Editing a nanobody against a bacterial response regulatory domain

The target was a bacterial response regulatory domain-containing protein, with this sequence: MAPENLKRILMVEDEPDIRTVAELALEAIGGFELTACESGQKALEQIGECRPQLIVLDVMMPCMDGPETLKAIRRLPGYATTPAVFMTAKVQSDEVQNYLALGAAGVIPKPFDPLTLADQIREIWNEACAIG

The starting nanobody, numbered sequentially along its chain, was: QVQLVESGGGLVQAGGSLRLSCAASGSIFSTSSLGWYRQAPGKQRELVAAISSGGIAIYADSVKGRFTISRDNAKNTVYLQMNSLKPGDTAVYYCNLINAGGRRSSSYWGQGTQVTVSS

This is the structural model for those sequences.
Amino acid sequence: MAPENLKRILMVEDEPDIRTVAELALEAIGGFELTACESGQKALEQIGECRPQLIVLDVMMPCMDGPETLKAIRRLPGYATTPAVFMTAKVQSDEVQNYLALGAAGVIPKPFDPLTLADQIREIWNEACAIG
Amino acid sequence: QVQLVESGGGLVQAGGSLRLSCAASGSIFSTSSLGWYRQAPGKQRELVAAISSGGIAIYADSVKGRFTISRDNAKNTVYLQMNSLKPGDTAVYYCNLINAGGRRSSSYWGQGTQVTVSS
Repeated sequence: MAPENLKRILMVEDEPDIRTVAELALEAIGGFELTACESGQKALEQIGECRPQLIVLDVMMPCMDGPETLKAIRRLPGYATTPAVFMTAKVQSDEVQNYLALGAAGVIPKPFDPLTLADQIREIWNEACAIG
Repeated sequence: QVQLVESGGGLVQAGGSLRLSCAASGSIFSTSSLGWYRQAPGKQRELVAAISSGGIAIYADSVKGRFTISRDNAKNTVYLQMNSLKPGDTAVYYCNLINAGGRRSSSYWGQGTQVTVSS
């Protein structure tokens, strides 16, 4: 069966300028319906309303980091298998494997290229839907 | 309801400059992000530059260093300053709203403004 088109994304990024650049990239180039949150706590508050098909998480965030946020989301009804993508400056092979072992569908290095971010996310989505 | 009107296109020789304007009607301009897009014959529409409501900009690689996007919230207008124009910049240029942080983006496209760069 053809994979469902990716449309709704929830992104968590605490740094406001990085969050704004990602919003421009994903909406203007990707055409996604993006909900961008400044923290994991805010993401948990908004996830029921935006109902994302894919989640993008910065790894390093104060108070509630990316892995903790994913764990909390995965406990919510309906989100146990939602594809998640980590964004991290640490992309050595063992670190990437750790994030995949946490159940991430992919890892995107930081700094990211705004011109290619949407394509990278769509590629991860298509791969996740082909396997599952 | 928002209406967007592009202007400022024309015929210019390579190496020349043009300034495009996108005039917006409606009260949501100052809280919206906007983008300039272009479409050459036989090609898909592509993003040229985008600007957030707060003034943060991104650019396509093909125009970085040559084009500058800016906005004037008092005039509800977004500009694209195009310097060092090349024949490959020939296209119809469109502006459109980008719904940063909101629930929906606008998909309504206007007539655009033609830019033709001769060698």

All the structures and binding effects here came from model predictions, and none was an experimental finding.

The first mutant put alanine in place of Ser52, in the binder's CDR2 loop, and arginine in place of Ser105, in CDR3. As a result, predicted affinity increased. Ala52 rested against the target's Leu24, just as the serine had. Ser105 had made no lasting contact, but the much longer arginine hydrogen-bonded to the backbone of target Glu27 and lay against Gly31. That reach was a plausible source of the gain, and both edits entered the working design.

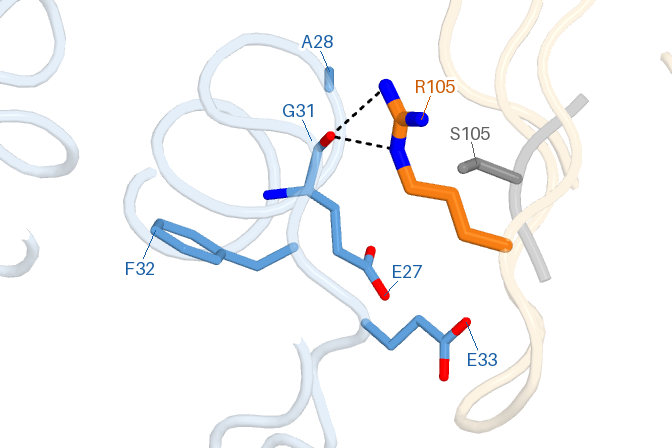
Arginine in place of Ser105 near target Glu27 and Gly31, with the old side chain gray, the new one orange and target residues blue. Dashes in these pictures mark polar contacts in a single prediction; the text follows the consensus of the predictions, so the two can differ.

Next came serine back in place of Ala52, which left predicted binding about where it was. Either small side chain sat against target Leu24, and the hydroxyl seemed to make little difference. This pointed to Arg105 as the source of the earlier gain. The working design kept alanine.

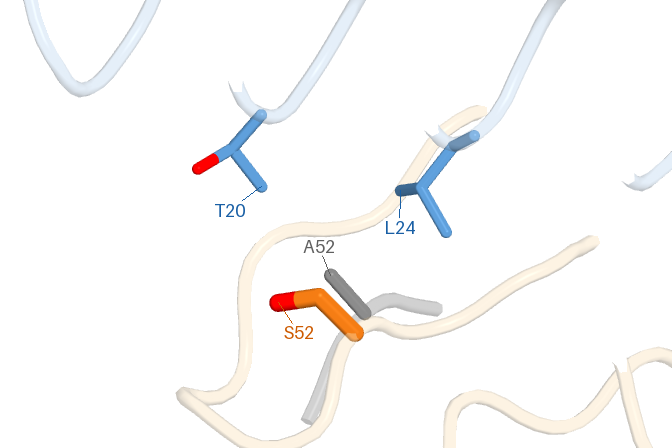
Serine in place of Ala52, beside target Thr20 and Leu24.

A mutant with lysine in place of Ser33, in CDR1, and threonine in place of Ile58, in CDR2, was predicted to bind far less tightly than the working design. Ser33 had only grazed target Leu24 and Ala28, while Ile58 had nestled against Leu24 and Pro114. The mutant could not be placed reliably on the target. A smaller, more polar threonine may have suited that greasy patch poorly, but this pair alone could not show which edit was responsible.

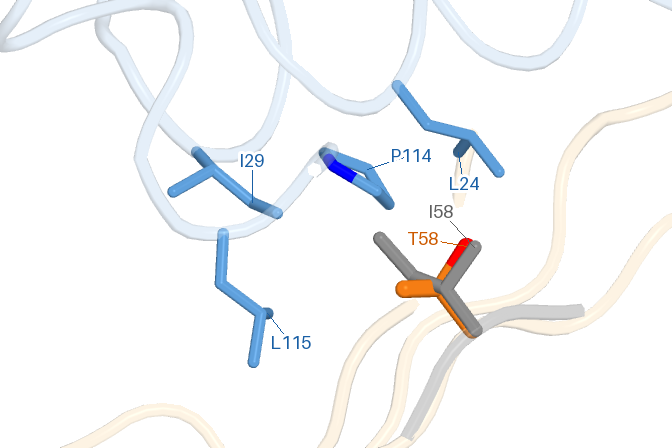
Threonine in place of Ile58, laid onto the earlier design's pose near target Leu24, Ile29 and Pro114.

With proline in place of Ser33 and asparagine in place of Gly54, in CDR2, modelled recognition of the target was far poorer. The old residues had offered little, just a light touch on target Leu24 and Ala28 from the serine and nothing steady from the glycine. No trustworthy bound arrangement emerged. Proline restricts the backbone and lacks an amide hydrogen, so it may have distorted the end of CDR1, although it was not tested alone.

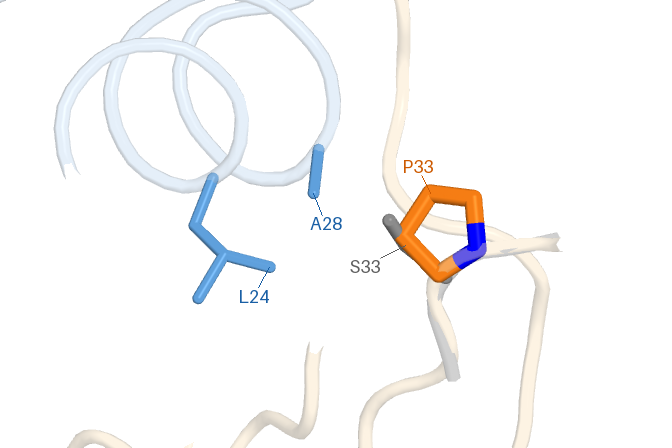
Proline in place of Ser33, overlaid on the earlier pose beside target Leu24 and Ala28.

When lysine went in place of Ile56, in CDR2, and proline in place of Ala100, in CDR3, the working design remained by far the better predicted binder. Ile56 had leaned on target Asp17 and Thr20. Lysine formed a salt bridge with Asp17 but gave up Thr20, and proline lost the alanine's faint contact with target Glu27. An exposed salt bridge often barely repays the cost of stripping water from its charges, so it may have been a poor trade for nonpolar packing. The proline could also have strained CDR3.

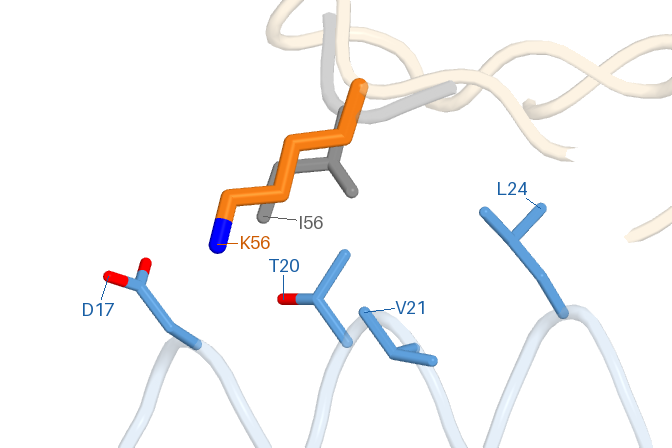
Lysine in place of Ile56, with target Asp17, Thr20, Val21 and Leu24.

The mutant with proline in place of Ile56, set against the working design, was a much weaker binder in the predictions. Where isoleucine had covered target Asp17 and Thr20, there was now no dependable complex to inspect. This single edit showed that position 56 was sensitive, perhaps through lost packing, a disturbed CDR2 backbone, or both.

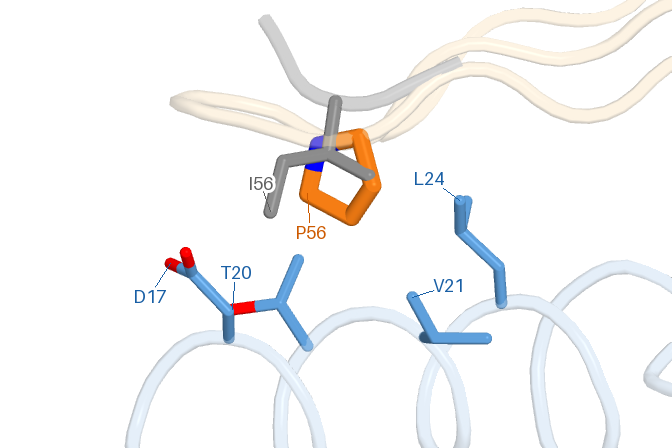
Proline in place of Ile56, superimposed on the earlier pose near target Asp17 and Thr20.

As a result of putting leucine in place of Ala52, computed affinity fell sharply. Alanine had sat directly against target Leu24, and with leucine the binder found no convincing fit. Two leucines might seem natural partners, but a hydrophobic contact also needs room. Since alanine and serine had both been tolerated, the likeliest reading was that only a small side chain fitted here.

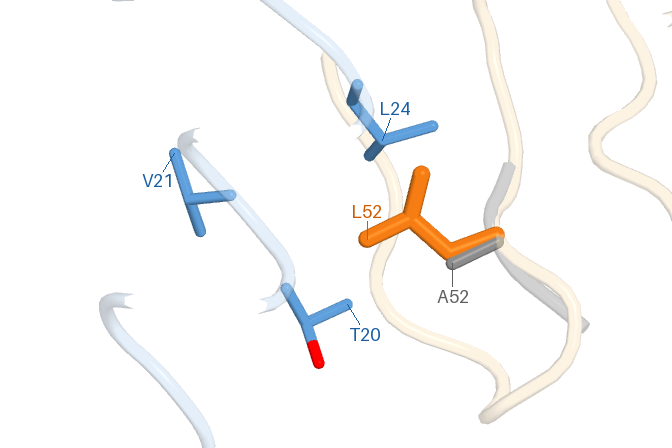
Leucine in place of Ala52, laid onto the earlier pose by target Thr20, Val21 and Leu24.

Asparagine in place of Gly54, together with histidine in place of Asn99 in CDR3, strengthened predicted binding. Glycine had had no steady partner, whereas the asparagine made a hydrogen bond to target Thr20, a good use of a short amide beside a polar residue. Position 99 made no lasting contact before or after. The new bond was the visible explanation, though an indirect effect of histidine could not be excluded. Both edits were carried forward, and proline now looked the likelier culprit in the earlier pairing with Asn54.

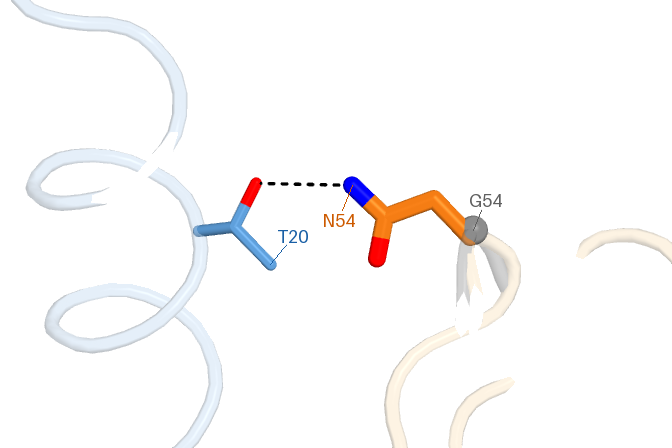
Asparagine in place of Gly54, next to target Thr20.

The mutant carrying tyrosine in place of Asn54 and arginine in place of Tyr59, both in CDR2, was expected to bind far less tightly than this new working design. Asn54 had supplied the bond to target Thr20, and Tyr59 had just brushed target Leu115. The new complex was too uncertain for its contacts to be read. A bulky ring may have been unable to reproduce the amide's bond, or a charge may have been unwelcome near the leucine.

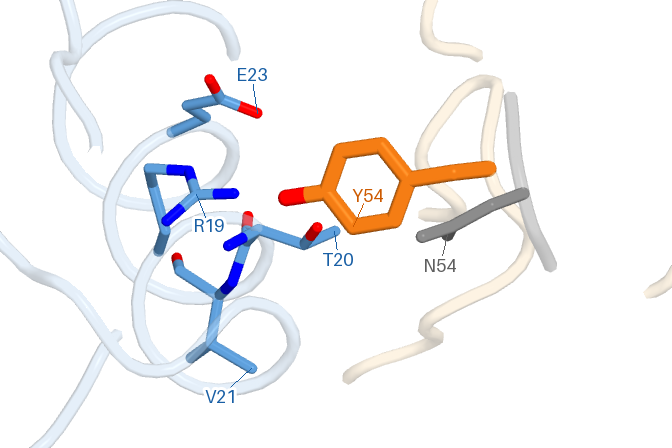
Tyrosine in place of Asn54, overlaid on the earlier pose near target Arg19, Thr20 and Glu23.

With lysine in place of Ser33, this time alone, predicted recognition of the target was better. Serine had scarcely reached target Leu24 and Ala28. Lysine lay along Glu23, Leu24 and Ala28 and formed a salt bridge with Glu27. Its hydrocarbon stem and positive tip appeared to suit a helix that mixed nonpolar and acidic residues, and it joined the working design. The earlier failure involving this lysine now pointed toward threonine at 58, although the binder had also changed at 54 and 99 in between.

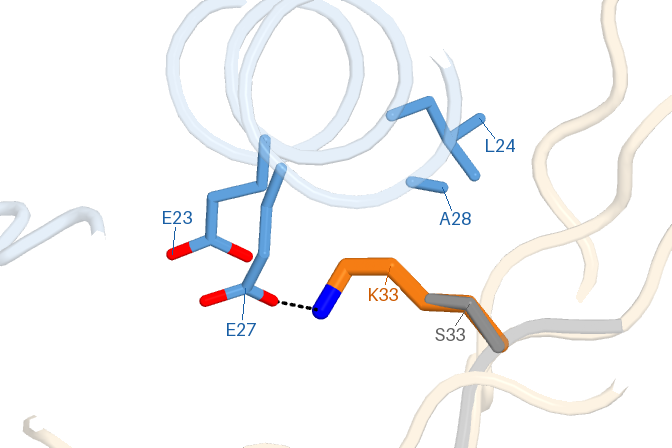
Lysine in place of Ser33, among target Glu23, Leu24, Glu27 and Ala28.

Once tyrosine went in place of Ile51, in CDR2, the working design was still the better binder by prediction. Both residues made only glancing contact with target Leu24, so the contacts did not explain the loss. This position usually faces into the nanobody's own core, where a large ring might have unsettled the loop.

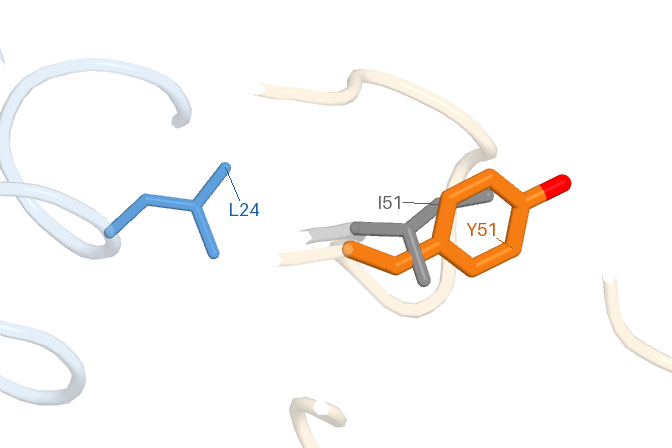
Tyrosine in place of Ile51, with target Leu24.

Set against the working design, the mutant with tyrosine in place of Lys33 and serine in place of Ala52 was a far weaker predicted binder. Tyrosine pressed against target Glu23, Leu24, Glu27 and Ala28 and hydrogen-bonded to both glutamates, but the salt bridge was gone. Farther off, the binder's Arg103 lost a hydrogen bond to target Gln46 and its contact with Cys50. Ser52 still met Leu24 and had been harmless before, so suspicion fell on the tyrosine. Neutral hydrogen bonds apparently could not make up for the missing charge and the loosened CDR3.

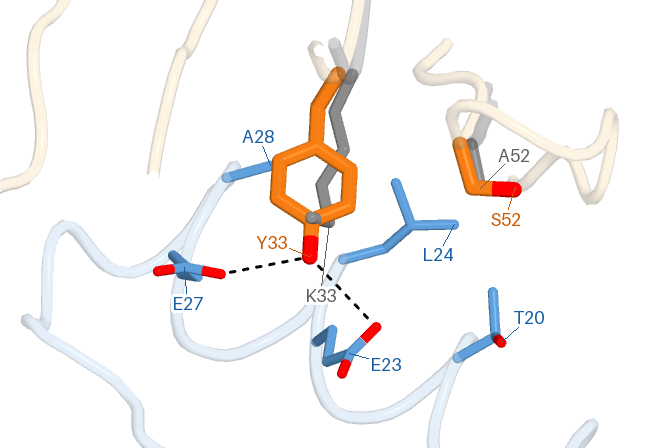
Tyrosine in place of Lys33 and serine in place of Ala52, near target Glu23, Leu24, Glu27 and Ala28.

Valine then went in place of Ile56, and modelled affinity decreased as a result. Isoleucine had spanned target Asp17 and Thr20, while valine, shorter by one carbon, kept only Thr20. The chemistry had hardly changed, which suggested that the length of the side chain mattered. Isoleucine stayed.

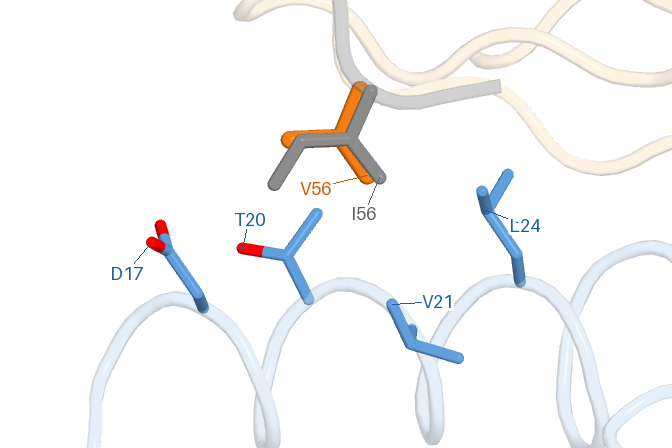
Valine in place of Ile56, beside target Asp17 and Thr20.

Lysine in place of Arg105 greatly weakened predicted binding. In the working design, the arginine hydrogen-bonded to the backbone of both target Glu27 and Ala28 and rested on Gly31, whereas lysine merely skimmed Glu27. The effects spread. The binder's Arg103 let go of target Gln46 and Cys50, and its Lys33 shifted its packing from Ala28 to Glu27. New contacts, from binder Tyr37 to the target's Ala28 backbone and from binder Asp61 to target Leu115, did not compensate. Charge alone seemed insufficient, probably because arginine's broad, flat guanidinium group could bridge neighboring carbonyls in a way that lysine's amine could not.

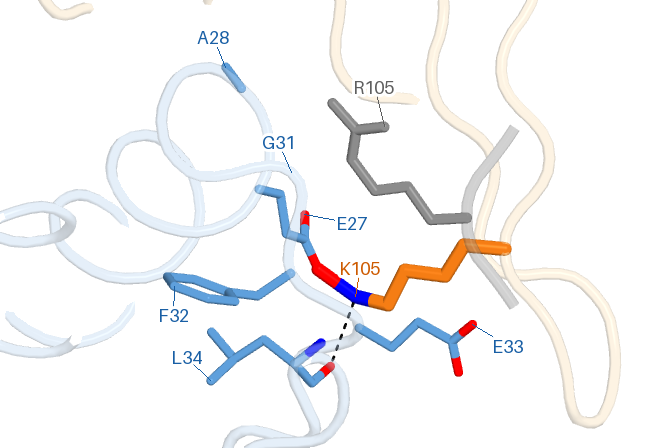
Lysine in place of Arg105, near target Glu27, Ala28 and Gly31.

A mutant with tyrosine in place of Asn54 and leucine in place of Gly102, in CDR3, was computed to bind far less tightly than the working design. The hydrogen bond to target Thr20 disappeared, and the tyrosine found no steady partner. Nor did the leucine, like the glycine before it. Binder Tyr37 and Asp61 again gained contacts, and Lys33 again moved from target Ala28 onto Glu27, while binder Ile98 left Ala28 and binder Arg103 lost its bond to Gln46. Tyrosine at 54 had now appeared in two large losses, but never alone, and removing a flexible glycine could also have reshaped CDR3. Neither edit was kept.

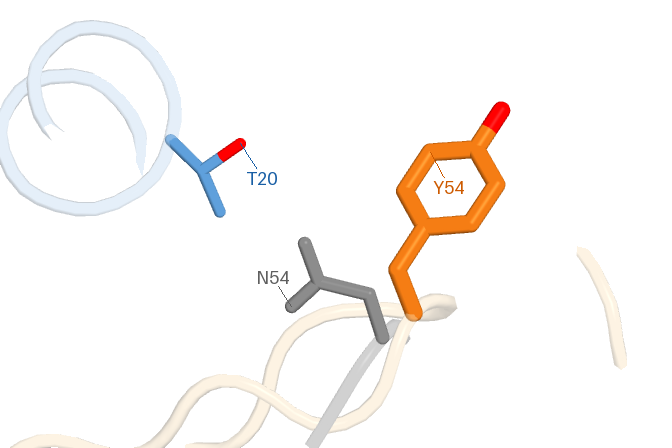
Tyrosine in place of Asn54, beside target Thr20.

The best design overall therefore carried lysine in place of Ser33, alanine in place of Ser52, asparagine in place of Gly54, histidine in place of Asn99 and arginine in place of Ser105. It was predicted to bind far better than the starting nanobody, and its interface was modelled with confidence.

Its sequence was: QVQLVESGGGLVQAGGSLRLSCAASGSIFSTSKLGWYRQAPGKQRELVAAIASNGIAIYADSVKGRFTISRDNAKNTVYLQMNSLKPGDTAVYYCNLIHAGGRRRSSYWGQGTQVTVSS

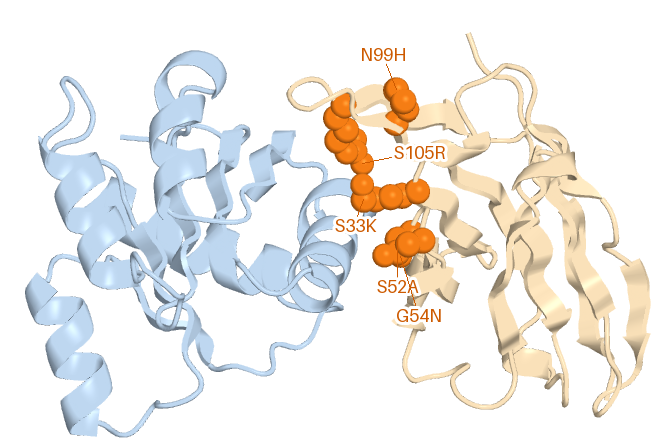
The whole final complex, with the target pale blue, the binder pale orange and the side chains that differ from the start as orange spheres.

So what did this target want from a binder? The predictions favored two distinct positive residues around the target's Glu27: a lysine at binder position 33, to lie along the helix and pair with the acid, and an arginine at 105, to hold the backbone of Glu27 and Ala28. The binder's unedited Arg103 added a hydrogen bond to target Gln46 and a salt bridge with Glu49, and its hold on Gln46 vanished in several of the large losses.

In CDR2, the predictions favored a small residue at 52 against target Leu24 and a full-length isoleucine at 56 over Asp17 and Thr20. On the weaker evidence of paired edits, they also favored a compact hydrogen-bonding residue at 54 and a hydrophobic one at 58, facing target Leu24, Ile29 and Pro114. The binder's Leu47, Ile98 and Ala100 completed the packing, on target Ile29, Ala28 and Glu27 respectively.

The predictions disfavored added bulk at 51 and 52, and every mutant that brought in a proline or put tyrosine at 33 or 54. Even seemingly gentle edits, valine at 56 and lysine at 105, cost predicted affinity, so the reach and shape of a side chain appeared to matter along with its chemical class.